# Fitting a minibinder to a bacterial FkbM-domain methyltransferase

The surface this binder covers has a hydrophobic stretch along a helix, a neighboring cluster of acidic side chains, and a tryptophan-bearing loop. It belongs to a bacterial methyltransferase FkbM domain-containing protein, and the 92-residue minibinder meets it mainly through the binder's second helix.

Target sequence: MNDSIGSAYIPKLLGIYEKELAPSIERACQLDWQQLIDVGAGEGYYVVGMALRNPTKPIVAFEMDAEGRELLATMAALNGVDHQIEICGKCDVEDLQQVLTGDRTTLLICDVEGYERVLLDPVKIPALAHAFILVELHDFASPGLSDDIYQRFQATHQIQPIQQTPRSSEEFPFTADYPRPLPEVMIEWTVAEWRSPQMSWFWMEPYSHHQSHA

Starting binder: SYSEEEKKEFQEGLLKLIEDHIAEVKDFISKVRNDGGIPEHDKQLMIVSHKMFARKLKRHVNNLEIPDGSVKEKIDERMKELEGLNKELDKL

Computed backbone of the complex, before any changes:
């Protein structure tokens, strides 16, 4: 009897999507943050997977594209995690500041195609100094972005740069669970986000969290 | 940066990927319409997954800045076909 492909498809895809992030995602799942905020959530690749891994933690997902929000909502419902996820539209500085208000320790995932320079401003949003942050860097589209982020956060965070590496179809561990063999090109583009030039990330752990637990 | 030859290969590869996805969506629709044995939950997950991949293809088309010409015309035609298939998925 074949397993149902649909019961966990997005979490399985996330297990190979941006494989370089796997150690950081595993680290994040072991940390004692109290809420997840995903800015630039898209169709919910990270949001749904993280909800399944962290079933008691609330999630706020910002996605400005209405079709993306609709697919995110549907996939969350199909996976039984919709009760955990608040889906919002565009996230500007005031929206981010508002969701970071209060005592909850936050994990922030940010992928907004260069708008990170505006959003990730700890002078305007002091709570960012205490958040765990995973940010996708868009230096090709926004020159100097990674340097700016590094300079803003180096005093308050331990920063681990992560560089995307090439992939092949042989690294797709769940092909047997997909209804039939995916075309090689589709697999490659699914598991390696096609961008030019190669993308990178910062994983940023706040020193204040480590000090309060020492 | 990429050479002009590399950019052309990416454009042709994107067209092929769109065409392969169209073929897979058509096959899925046919299977659902001709075989009532597919569990409803699995059917809905496949529908959403196909739509999610179509959005990924659309982002690639937008990001590649494809120059005017026959490749762009083919890609635009196939993306319109895919939009139609997404509406057919809604009827399953």

All structures here, and all gains, losses and neutral effects, are computed estimates rather than measurements. Replacements are always in the binder, and each variant is built on and compared with the best design so far.

## The hydrophobic stretch and its surroundings

Q44I, in helix 2, is predicted to be damaging. Isoleucine rests against target L78 as glutamine does, but the binder shifts: its H41 loses a hydrogen bond to the L78 backbone, and its V48 leaves L78. Those losses may outweigh the added hydrophobicity.

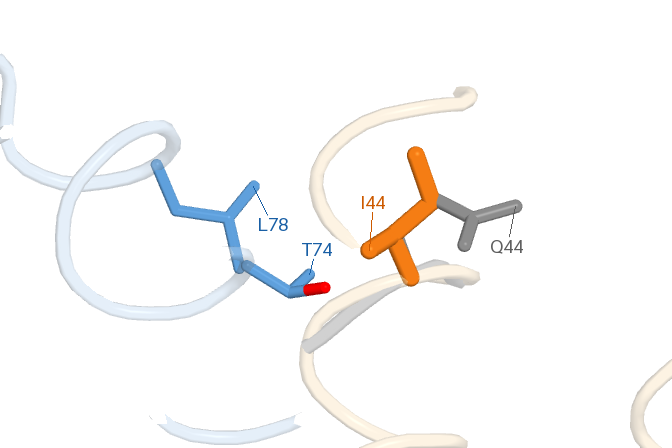
Q44I near target T74 and L78, with the old binder overlaid on the new pose, the old side chain gray, the new one orange and target residues blue. Each close-up shows one of several predicted models, with close polar atoms joined by dashes; the text follows the consensus of the predictions, so the two can differ.

Pairing G13F with Q44I is disfavored by the calculation. Position 13, in helix 1, has no steady target partner as either glycine or phenylalanine. The same contacts with target L78 disappear, and binder M46 also separates from target I5.

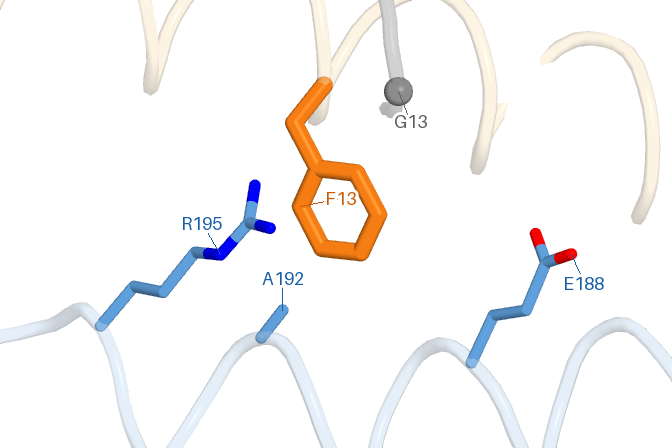
G13F with target E188, A192 and R195.

L14I with L45M is predicted to be tolerated, without gain. Position 14 makes no lasting contact before or after. Methionine 45 keeps leucine's contacts with target M75 and L78 but loses G6, suggesting some latitude in hydrophobic shape here.

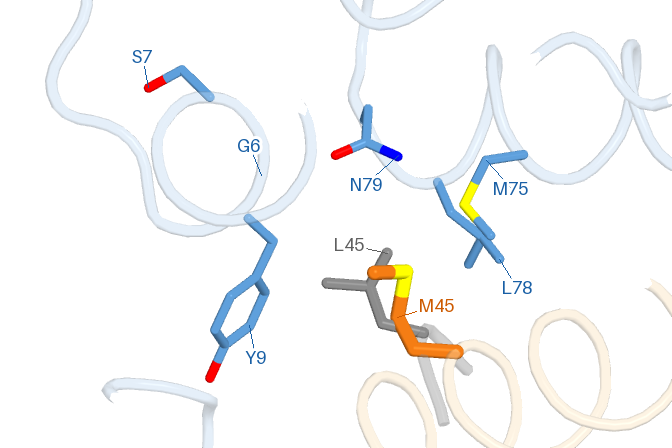
L45M among target G6, Y9, M75 and L78.

The S49D and K56D variant is predicted to bind more weakly. Serine 49 lies against target Y9, and aspartate adds a hydrogen bond to it and a salt bridge with target R180. However, position 56 goes from grazing target Y17 to touching W189 and placing a negative charge beside E43. That repulsion, along with lost hydrophobic contacts on helix 2, plausibly outweighs the new bonds.

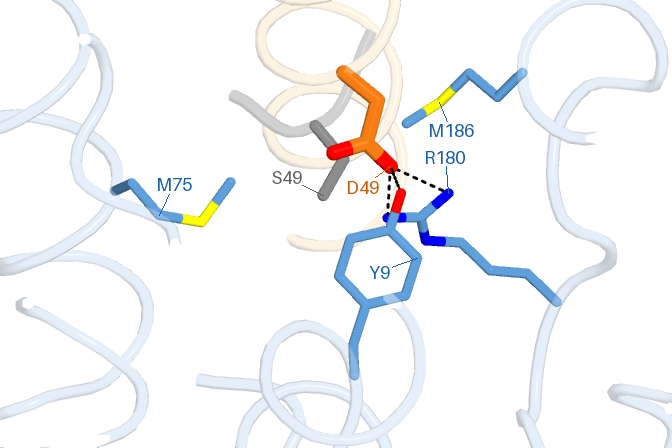
S49D with target Y9, M75, R180 and M186.

## The flank around target W189 and W194

F10Y plus E24Y leaves predicted binding about the same. The ring at position 10 moves from target W194 to W189. Tyrosine 24, unlike the unengaged glutamate, hydrogen-bonds to the backbone of target Y178 and R180 and lies along P179, R180, L182 and P183. Some helix 2 contacts are lost, but the contacts do not clearly explain why so much new interface brings no benefit.

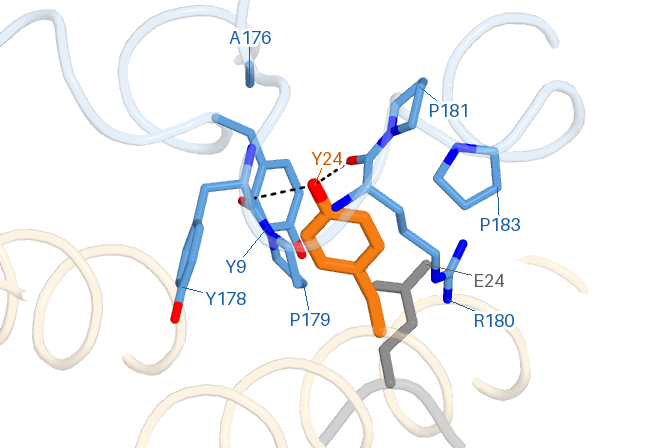
E24Y beside target Y178, P179, R180 and P183.

The calculation is also indifferent to E24L with L64A. Leucine 24 gains a contact with target V185, while shortening residue 64 removes one with target W194. The two effects may cancel, or both may be small.

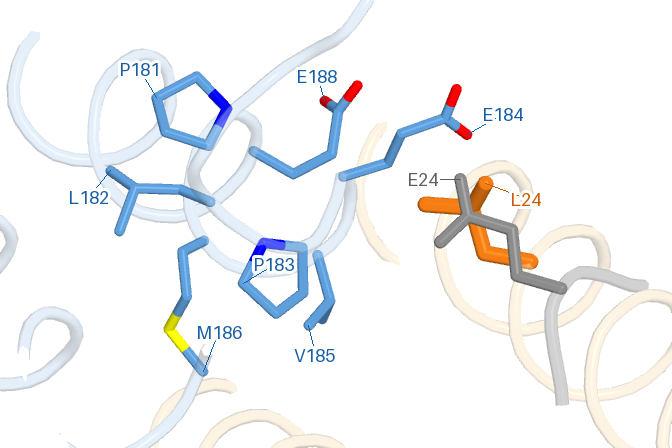
E24L near target P183, V185 and E188.

M46Q together with L64Y is predicted to be tolerated. The old side chains touch target I5 and W194, respectively, and neither new one finds a steady partner. Those contacts seem dispensable, perhaps partly because binder L45 takes over at I5. The starting sequence remains the best design so far.

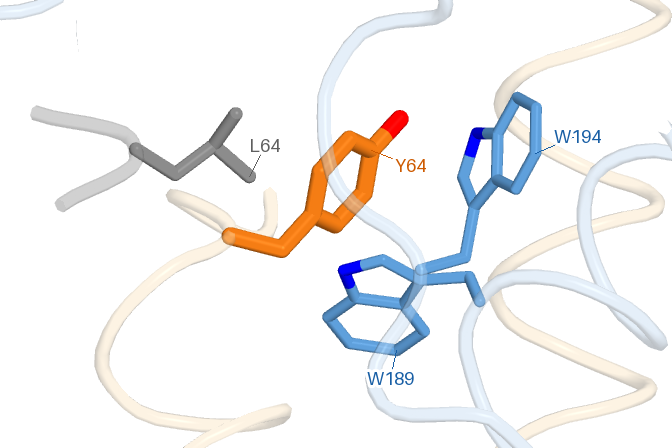
L64Y with target W189 and W194.

## Helix 2 along target L71 to L78

V48T is predicted to be advantageous and is carried forward. Valine touches target T74, M75 and L78; threonine keeps T74 and M75 as the binder resettles. It has nearly the same branched shape, with a hydroxyl in place of a methyl, which may suit a partly exposed site. No new hydrogen bond appears, so the cause of the gain is uncertain.

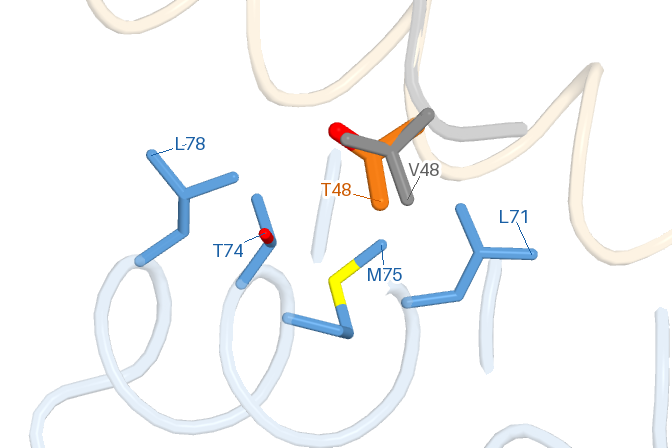
V48T facing target L71, T74, M75 and L78.

With E6R and K51F, the design is less likely to bind, by the model. Position 6, previously free of the target, now only brushes its S168, S169 and E193. Lysine 51 lies against target L71, which phenylalanine scarcely reaches. A flexible chain may fit there better than a rigid ring.

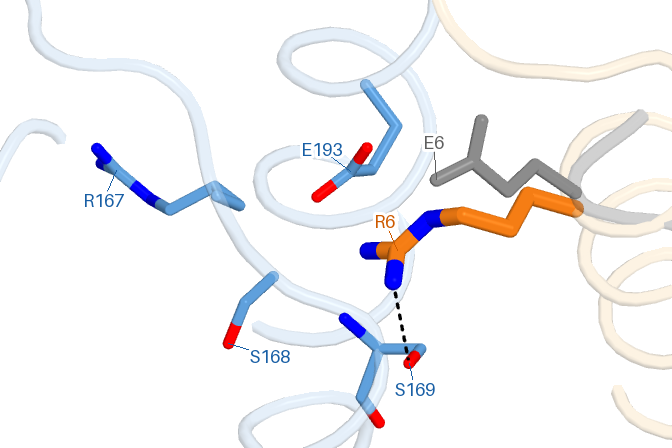
E6R near target S168, S169 and E193, with the old binder overlaid on the new pose.

H41N combined with R55K is strongly disfavored. Asparagine 41 loses histidine's hydrogen bond to the target L78 backbone and most of its packing there. Lysine 55 keeps salt bridges to target D65 and E67, but loses arginine's bridge to E43 and its packing against D65, E67, G68 and L71. Either loss could account for the drop, and conserving charge does not conserve these contacts.

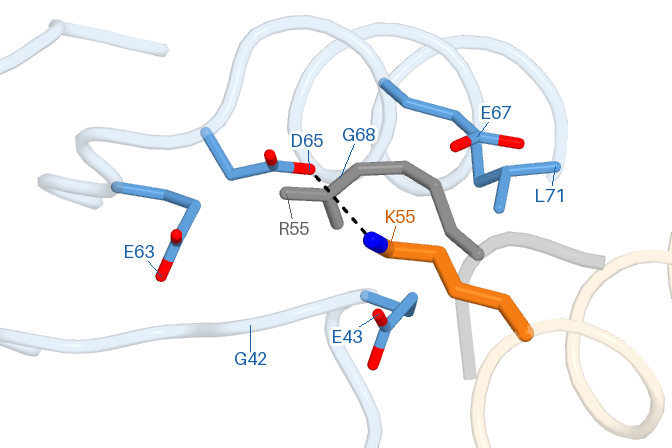
R55K among target E43, D65, E67 and L71.

T48L is predicted to be severely damaging. Threonine sits against target T74 and M75, whereas the leucine variant cannot be placed on the target with confidence. Since valine and threonine both fit, the likely problem is too little room for a longer side chain.

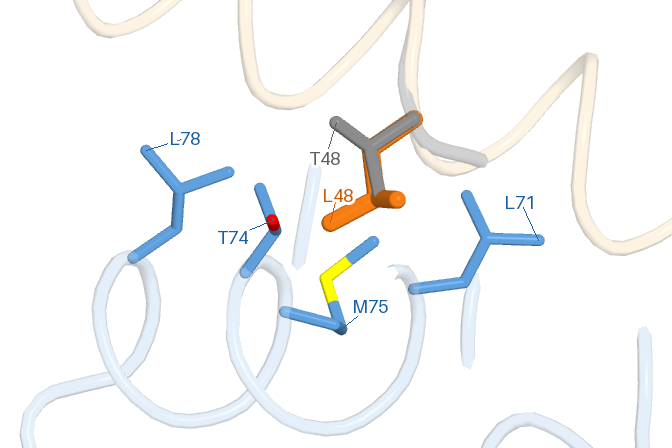
T48L overlaid on the earlier design's pose, with target L71, T74, M75 and L78.

## The acidic cluster around target E43

F53N with K56R makes little difference to predicted binding and is not kept. Position 53 exchanges hydrophobic contact with target L13 for a hydrogen bond to Y45, while position 56 moves from target Y45 to Y17. This looks like an even trade.

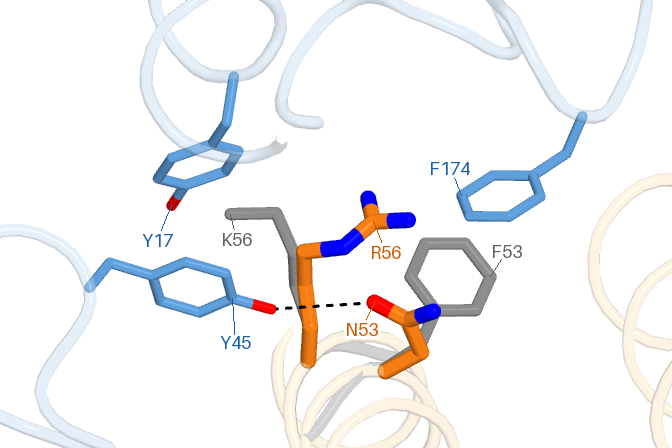
K56R and F53N with target Y17, Y45 and F174, the old binder overlaid on the new pose.

The calculation disfavors F10R with R55T. Phenylalanine 10 rests on target R195, which arginine only grazes. Threonine 55 still touches target E43, but forfeits the salt bridges to E43, D65 and E67 and the reach to G68 and L71. It is probably too short for this site, although F10R may share the blame.

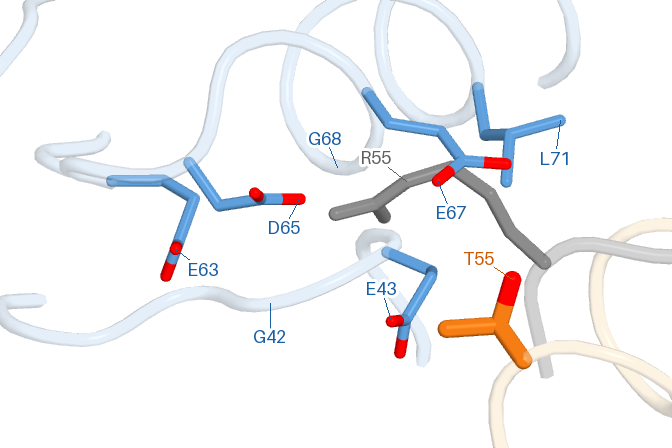
R55T with target E43, D65, E67 and L71.

The R55F and R59K variant is predicted to bind more tightly and becomes the best design so far. Phenylalanine 55 gives up arginine's salt bridges but covers the same target residues, E43, D65, E67, G68 and L71, and adds G42. Lysine 59 loses arginine's bridge to target E43 and only skims E113, while binder K58 gains a bridge to target E67.

Covering this patch may matter more than pairing its charges: glycines leave backbone accessible to a flat ring, and salt bridges carry a cost in displaced water. Neither replacement is tested alone, however.

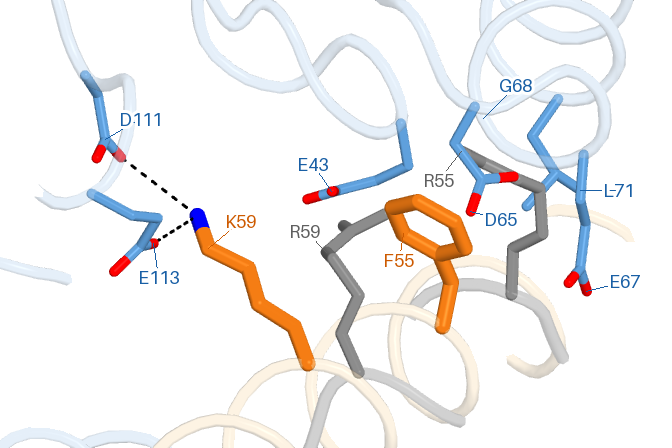
R55F and R59K with target E43, D65, E67, L71 and E113.

F55R plus K56F is predicted to bind far more weakly. Arginine 55 forms salt bridges with target E43, E63 and D65, but lacks the ring's packing on G42 and D65. Lysine 56, which bridges to target E43 in the best design so far, gives way to a phenylalanine with no steady partner. Binder F10 also leaves target R195 and S196, and binder M52 leaves target M75, so the damage may be spread across the interface.

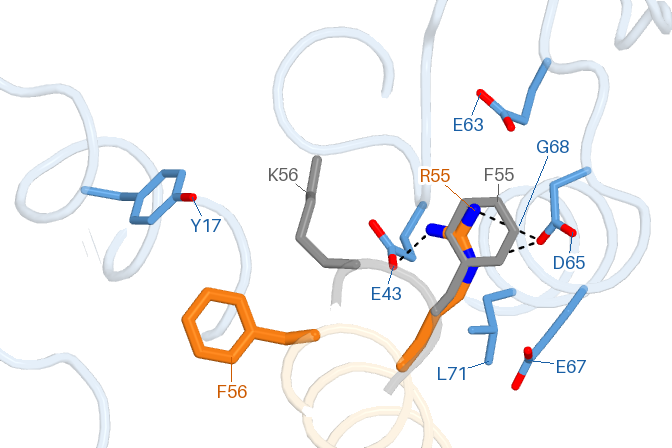
F55R and K56F among target Y17, E43, E63, D65 and E67.

## The target's W194 loop and the helix before it

F10I with K56L is predicted to be tolerated, but is not adopted. Isoleucine 10 keeps contact with target W194 and S196, loses R195, and makes a backbone hydrogen bond to W194. Leucine 56 trades the bridge to target E43 for packing on Y17. That bridge thus seems replaceable, hinting that its loss alone does not explain the preceding result.

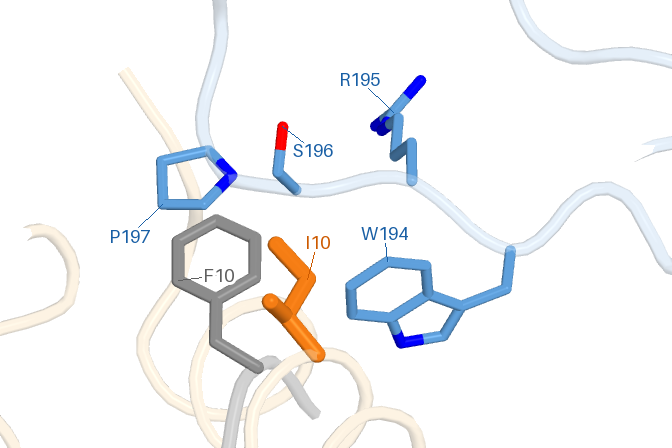
F10I beside target W194, R195, S196 and P197.

E24D with H60E is favored by the calculation, and both are kept. Aspartate 24 loses glutamate's contact with target V185 and remains near the like-charged E188. Glutamate 60 settles against target W194, where histidine has no steady contact in the preceding design. That packing may help, but the two contributions cannot be separated.

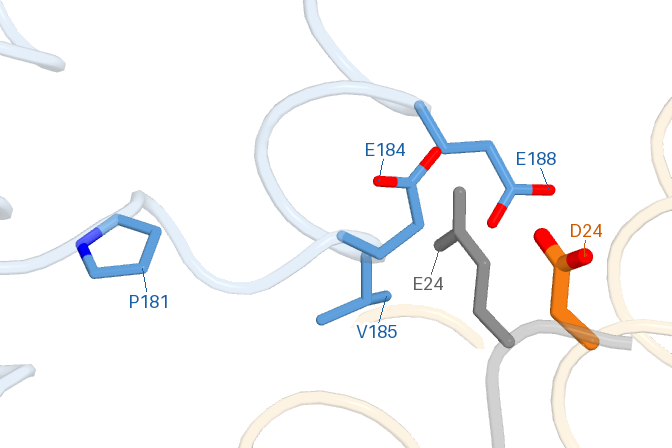
E24D near target P181, E184, V185 and E188.

## The interface as a whole

The overall best design carries E24D, V48T, R55F, R59K and H60E. It is predicted to bind much more tightly than the start, with a confidently modelled interface.

Final binder: SYSEEEKKEFQEGLLKLIEDHIADVKDFISKVRNDGGIPEHDKQLMITSHKMFAFKLKKEVNNLEIPDGSVKEKIDERMKELEGLNKELDKL

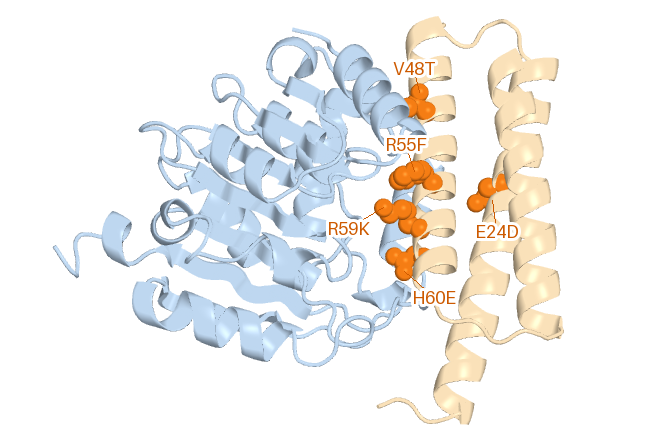
The final complex, with the target pale blue, the binder pale orange and side chains that differ from the start as orange spheres.

The predictions favor an interface carried by binder helix 2. Hydrophobic L45 and M52 cover the target's L71, M75 and L78 between them, H41 hydrogen-bonds to the L78 backbone, and polar Q44 and K51 line the edge. Position 48 does best with a small side chain, threonine among those tried. Position 55 appears to need broad coverage of the acidic cluster, with phenylalanine, alongside K59, the preferred choice and K58 supplying a salt bridge nearby. Binder F10, L14 and E60 hold the target's W194 loop, and isoleucine also appears acceptable at position 10.

The predictions argue against leucine at 48 and isoleucine at 44. More tentatively, since the evidence comes from paired replacements, they discourage shortening residue 55, giving up H41, putting a ring at 51, or placing an acid at 56 beside target E43.